User: The target is a DUF4625 domain-containing protein from Flavobacteriaceae: MKKTIFLSALVAIGMTFTNCSSDDDGNADTIAPTISIQSPDLNQTYSTDQGNFLGPEIAILTAQGVDNVKMETMTLTVLNSDGTVVFEETRSNNDPDNETILTISDGFETTNAGTYNVIFTATDGSGNTETSNPRTFTYED

The starting design is a 66-residue minibinder: MTEYERRRDKFLERVRKDFGDKRAKEAEDSVNNYVEKEGLKWAEENPAAPLAYFDKVYERLEKKAQ

Structure prediction before any mutation:
């Protein structure tokens, strides 16, 4: 057995069989990746100041993209309450042993209390893309 | 010893070597609090997440040492 059950189910559910004719010569790569957000939990709270030498709490933002053929990139984008991008990172898939799964994980931190959203974007090797729903989290004093 | 614990211990040893015992203890407290809040499933199922946390702690230590 490979990965956790939820990963396998996401891959299987994401496939569509709307093709009525046999299209053996070019149809294998029209399926966009799927995204599973692993952190933050919905509405998770973080402190703008932990009261120690590290300062604001680090919010680890993690998602896994899965494609039936090959994952190419994962991007995370953090927006403040005004909708302004305040943080963005991209991970490329350079691991030949893990072609269909790509995880992005990075840390965000701020001293500015407020509501934030992280959005993940997955791209496969053929350029198909999927964008997650925004995942909301907050920084509080 | 779990794979997470091996990675954590290697990271903390690096911090102690580069920044000394006091900073290593502070990093240890930070890492333990992160895992307690986010849960061990992160540390076992998603090795990228704790590694990203270690990298951010190290980055903050480097900035403070400047």
């Amino acid at each position: 057995m490979k990965k956790t059950i939820f990963l396998s189910a996401l891959v299987a559910i994401g496939m569509t069989f709307t093709n009525c004719s046999s299209d053996d010569d070019g149809n294998a790569d029209t399926i966009a990746p799927t995204i599973s957000i692993q952190s933050p939990d919905l509405n998770q709270t973080y402190s703008t100041d932990q009261g120690n030498f590290l300062g604001p709490e680090i919010a680890i933002l993690t998602a896994q993209g899965v494609d039936n053929v090959k994952m190419e990139t994962m991007t995370l984008t953090v927006l403040n309450s005004d909708g302004t991008v305040v943080f963005e990172e991209t991970r490329s898939n350079n691991d030949p042993d893990n072609e269909t799964i790509l995880t992005i994980s990075d840390g965000f931190e701020t001293t500015n209390a407020g509501t934030y959203n992280v959005i993940f974007t997955a791209t496969d090797g053929s350029g198909n893309t999927e964008t997650s729903n925004p995942r909301t989290f907050t920084y509080e004093d | 010893m779990t794979e997470y614990e091996r990675r954590r211990d290697k990271f903390l040893e690096r911090v102690r070597k580069d920044f000394g015992d006091k900073r290593a203890k502070e990093a240890e407290d930070s890492v333990n609090n992160y895992v307690e809040k986010e849960g061990l499933k992160w540390a076992e199922e998603n090795p990228a997440a704790p590694l990203a946390y270690f990298d951010k702690v190290y980055e903050r230590l480097e900035k403070k040492a400047q």

Where do they meet?

Reply: The binder's helices cover target strands carrying Q38, S39, I60, T62 and S105 to G107, plus loop residues including F53, L54, E57, I58 and E109. All structures and outcomes here are predictions, with no measured affinities behind them. Mutated residues are always the binder's, and the residues they contact are the target's.

User: What does Y53K+R60I do? In helix 4, Y53 packs against I58 and I60. R60 touches L54 and I58, hydrogen-bonds to the L54 and P56 backbone, and salt-bridges to E109.

Reply: This candidate is computed to be strongly unfavorable, with no reliable docked arrangement. Putting a charge beside two isoleucines may hurt, as may losing the arginine's polar bonds.

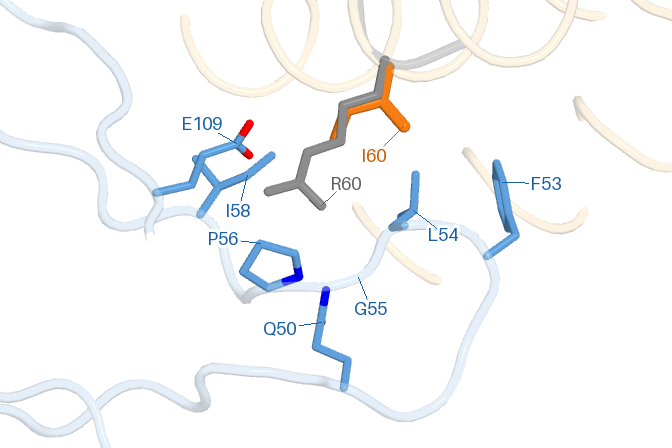
R60I overlaid on the starting pose near target L54, P56, I58 and E109, with the old side chain gray, the new one orange and target residues blue. Throughout, dashed lines are the polar contacts of just the one model drawn; the text goes by what most predictions agree on, which may be fewer bonds.

User: And E26D+Y53A? E26, in helix 2, rests against F53, while Y53 covers the isoleucines.

Reply: The computed effect is unfavorable. D26 only grazes F53 and L54, and A53 keeps I60 but loses I58. Alanine probably leaves that hydrophobic patch underfilled, though both mutations could contribute.

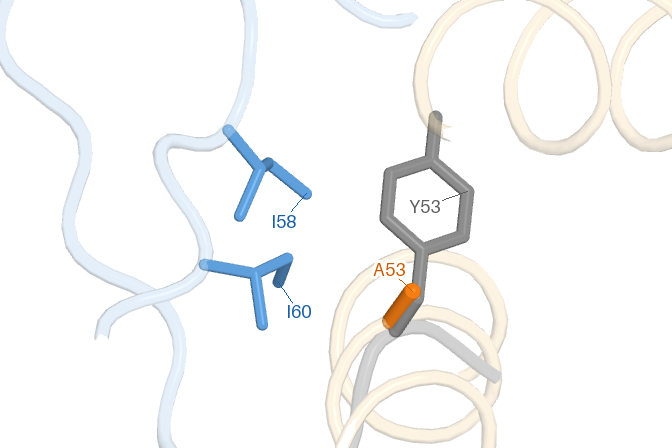
Y53A beside target I58 and I60.

User: E45S+Y53V replaces the same tyrosine, along with a helix 3 glutamate that has no lasting target contact.

Reply: It is computed to be very unfavorable, and its placement becomes uncertain. Valine is the likelier culprit, since it lacks the ring's reach and suits helices poorly.

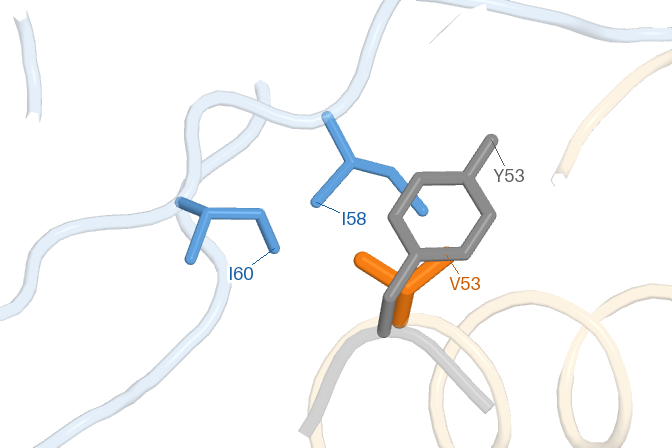
Y53V with target I58 and I60.

User: What about E26N+Y34L, where helix 2 touches F53 through E26 and I60 through Y34?

Reply: That pair comes out as strongly unfavorable in the computation. Neither replacement holds a steady contact, and the binder's R23 and L61 also leave F53. The smaller side chains may let the helix loosen from the target.

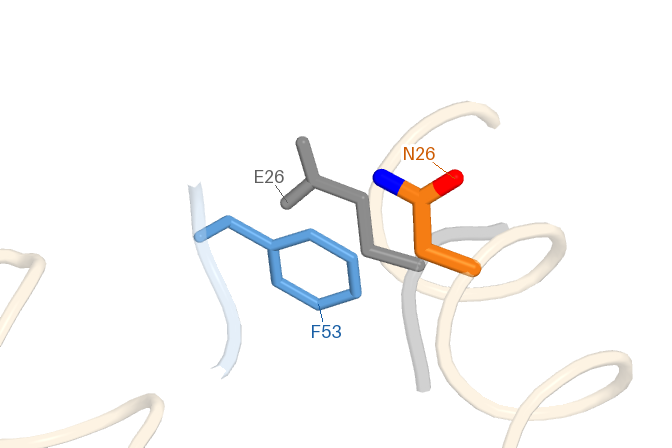
E26N near target F53.

User: R23L+K37L also changes helix 2. R23 lies against F53, and K37 touches Q44, hydrogen-bonds to the T45 backbone and pairs with E57.

Reply: The computed result is roughly neutral, so the starting design stays. L23 brushes F53 and L37 makes no persistent contact, suggesting that the lysine's polar bonds are dispensable here.

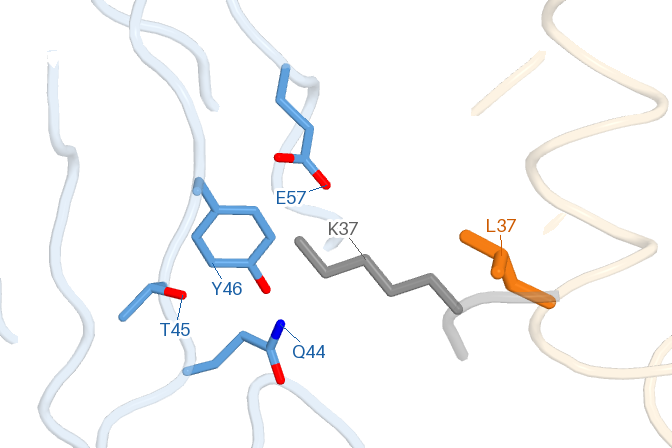
K37L near target Q44, T45, Y46 and E57.

User: How does A49E+Y53H fare? In helix 4, A49 only skims I60, T62 and S105, and Y53 sits on I58 and I60.

Reply: It is computed to be favorable and becomes the best design so far, with both mutations carried forward. E49 hydrogen-bonds to S39 and T62 and packs against I60 and T62, while H53 keeps a ring on both isoleucines. In helix 2, E26 and D29 now meet L54, and N33 bonds to Q50. Added reach at 49 or a better-fitting ring at 53 could explain the gain.

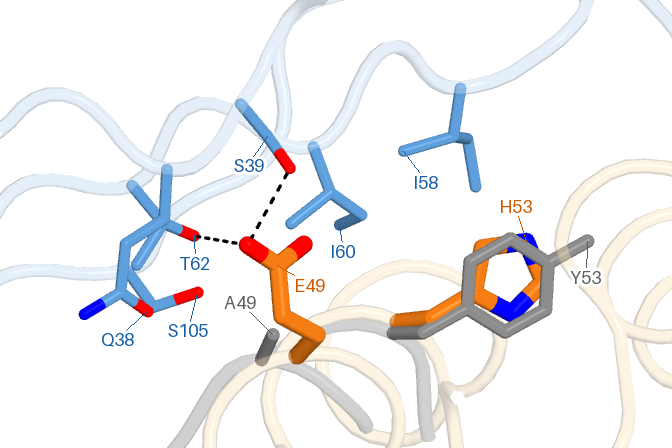
A49E+Y53H among target S39, I58, I60 and T62.

User: From there, what does E49W+K56A do? E49 bonds to S39 and T62, while K56, also in helix 4, lies along I58 and G107 and salt-bridges to D106.

Reply: The prediction is strongly unfavorable. W49 touches Q38, S39, I60 and T62 without hydrogen-bonding, and A56 retains only I58. A bulky ring may fit these polar residues poorly, and alanine loses the lysine's reach and charge.

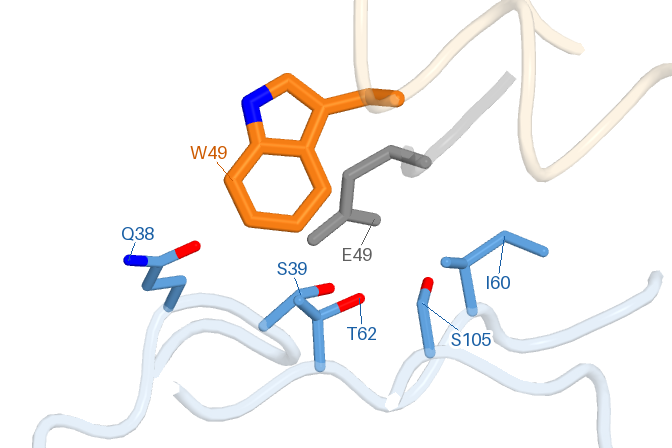
E49W beside target Q38, S39, I60 and T62.

User: And A52D+K56E? A52 in helix 4 sits against S105, and K56 pairs with D106.

Reply: These mutations are computed to be highly unfavorable, leaving no trustworthy pose. Both add negative charge near the target's D106, so repulsion is plausible.

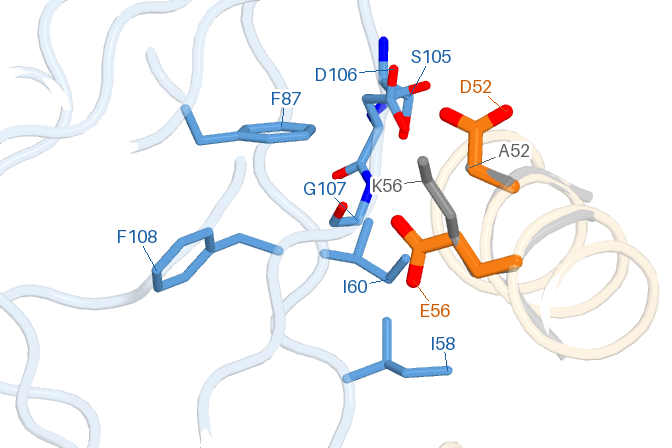
A52D+K56E overlaid on the earlier pose near target S105, D106 and G107.

User: E26D+K56D changes the glutamate touching L54 and that same lysine.

Reply: A large unfavorable effect is computed, again without a dependable pose. The acid at 56 is the feature shared with the previous candidate, pointing to a poor match with the target's D106.

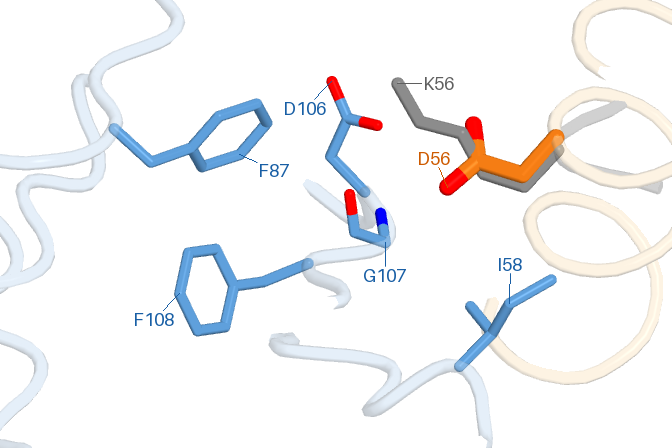
K56D overlaid on the earlier pose near target I58, D106 and G107.

User: What about W42M+E49L? W42 in helix 3 now just brushes Q38 and S39, and E49 bonds to S39 and T62.

Reply: This one is computed to be unfavorable. M42 has no steady contact, and L49 rests against S39 and T62 but cannot hydrogen-bond. Covering those hydroxyls with a nonpolar group may be costly, as may removing the tryptophan.

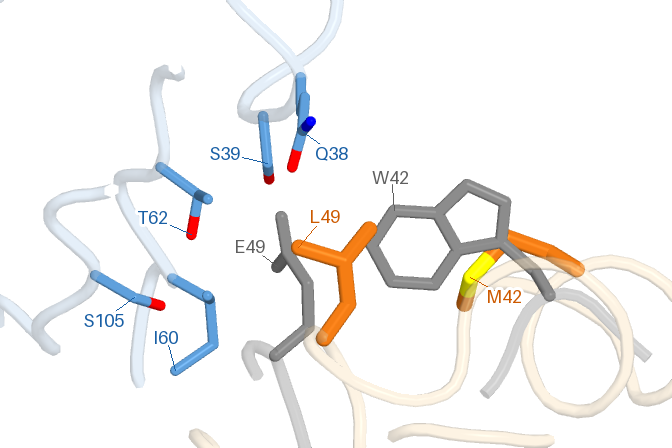
E49L+W42M near target Q38, S39 and T62.

User: D29E+E49Y lengthens the helix 2 aspartate on L54 and replaces the glutamate at S39 and T62.

Reply: It is strongly unfavorable by computation. E29 keeps L54 and adds a hydrogen bond to N52, while Y49 bonds to Q38 and touches T62. These contacts do not explain the drop, though bulk at 49 is a recurring suspect.

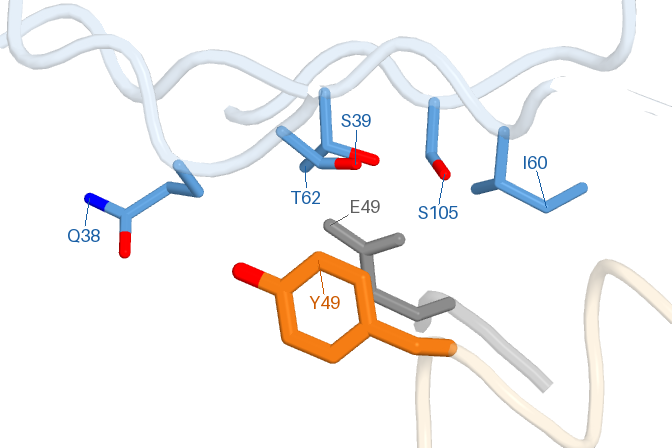
E49Y beside target Q38, S39 and T62.

User: How about E49A+R60I? E49 bonds to S39 and T62, and R60 to E109 and the L54 and P56 backbone.

Reply: The computed outcome is essentially unchanged, so neither mutation is kept. A49 makes only glancing contact, while the binder's I60 packs against L54, I58 and E109. That packing may offset the lost bonds. The result also suggests that H53 helps without E49, and that Y53K was the main problem in Y53K+R60I.

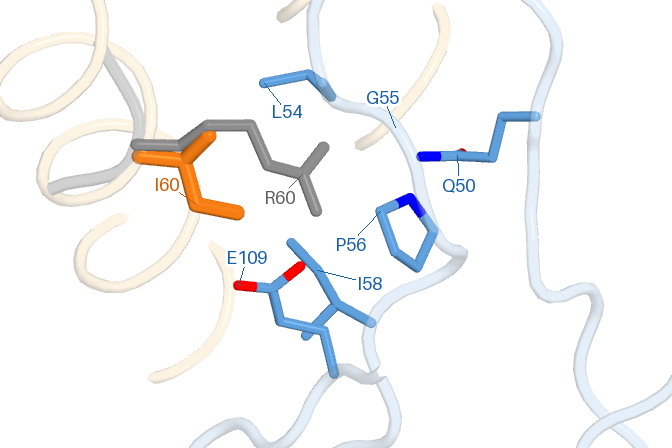
R60I beside target L54, I58 and E109.

User: And K37R+V57L? K37 bonds to E57 and the T45 backbone, while V57 in helix 4 grazes I58.

Reply: Together they are computed to be unfavorable. R37 keeps the E57 bridge and touches Q44 and Y46, and L57 reaches L54 and I58. However, the binder's E26 and D29 leave L54, so the larger side chains may displace helix 2.

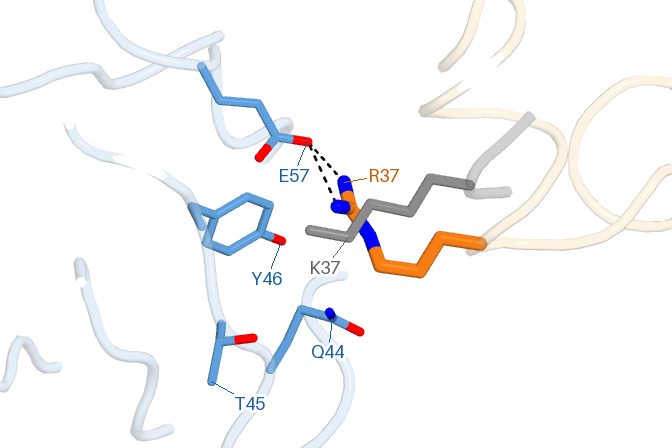
K37R among target Q44, T45, Y46 and E57.

User: N33D+E49A changes the helix 2 asparagine bonded to Q50 and the glutamate bonded to S39 and T62.

Reply: The computation rates it unfavorable. D33 has no stable partner, and A49 hardly reaches the strands. An extra acid may suit this acidic target poorly, or E49A may carry a cost that R60I masked earlier.

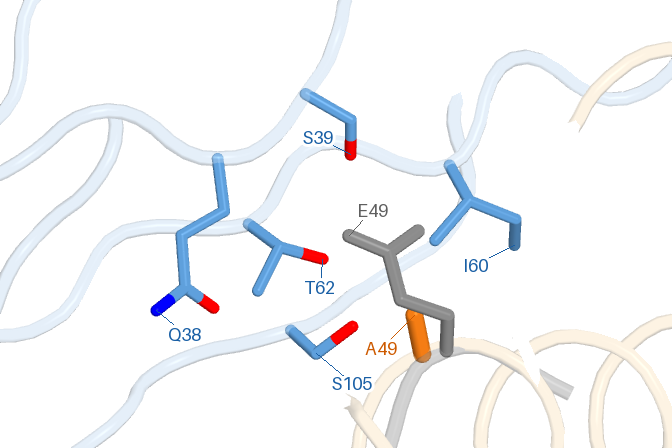
E49A near target S39, I60, T62 and S105.

User: What does Y34W+V57I do? At this point Y34 only brushes I60, and V57 only brushes I58.

Reply: The pair is computed to be favorable, and both mutations enter the best design so far. W34 packs against I60, while the binder's I57 still just grazes I58. The larger ring probably covers the hydrophobic patch better, although its effect is not isolated. The gain comes despite the binder's K56 losing its D106 salt bridge.

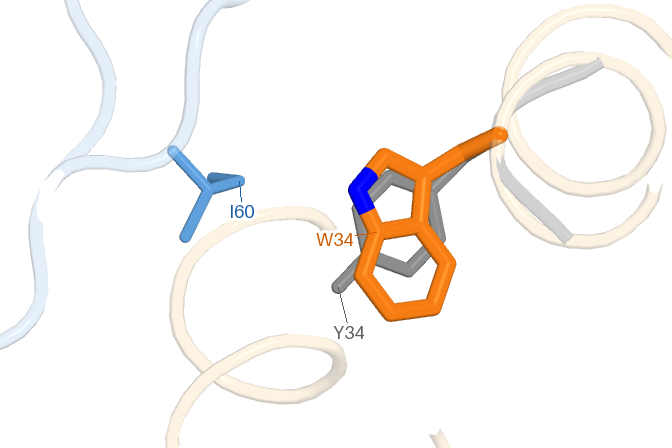
Y34W beside target I60.

User: And E26D+N46H? E26 lies against L54, and N46, in a binder loop, lightly touches Q38.

Reply: Its computed effect is about neutral, and neither mutation is kept. D26 shifts to N52 and F53, and H46 remains marginal at Q38. The binder's K56 regains D106 while W34 loses I60, so gains and losses may cancel.

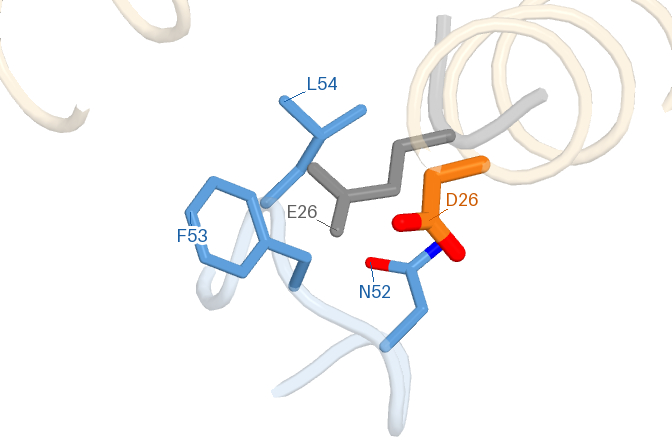
E26D near target N52, F53 and L54.

User: Which design is best overall?

Reply: The one carrying Y34W+A49E+Y53H+V57I, computed to be far more favorable than the start, with a confidently predicted interface: MTEYERRRDKFLERVRKDFGDKRAKEAEDSVNNWVEKEGLKWAEENPAEPLAHFDKIYERLEKKAQ

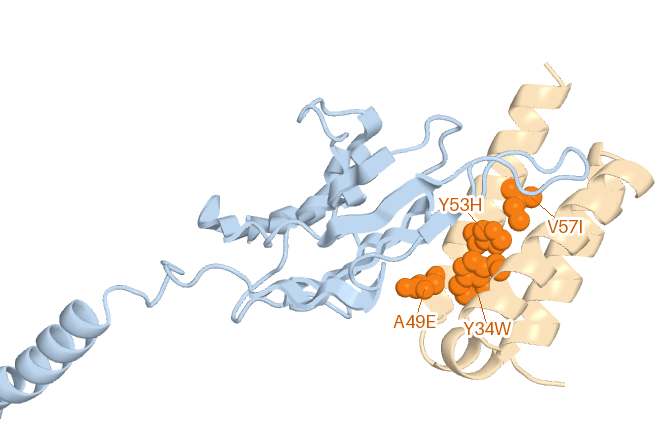
The whole final complex, with the target pale blue, the binder pale orange and side chains that differ from the start as orange spheres.

User: What does this target want from a binder?

Reply: The predictions favor rings over the target's I58 and I60: histidine at binder position 53 and tryptophan at 34. They favor lysine at 56, lying along target I58 and G107, and alanine at 52 against S105. At 49, glutamate hydrogen-bonds to target S39 and T62, though alanine is tolerated alongside R60I. At 60, arginine bonds to the target's loop backbone and E109, but hydrophobic packing may substitute. The binder's E26, D29 and N33 complete the interface at target L54 and Q50.

The predictions disfavor acids near target D106, lysine or small side chains at binder position 53, and large hydrophobic or aromatic residues at 49. Every candidate changes two positions, so these individual preferences remain inferences.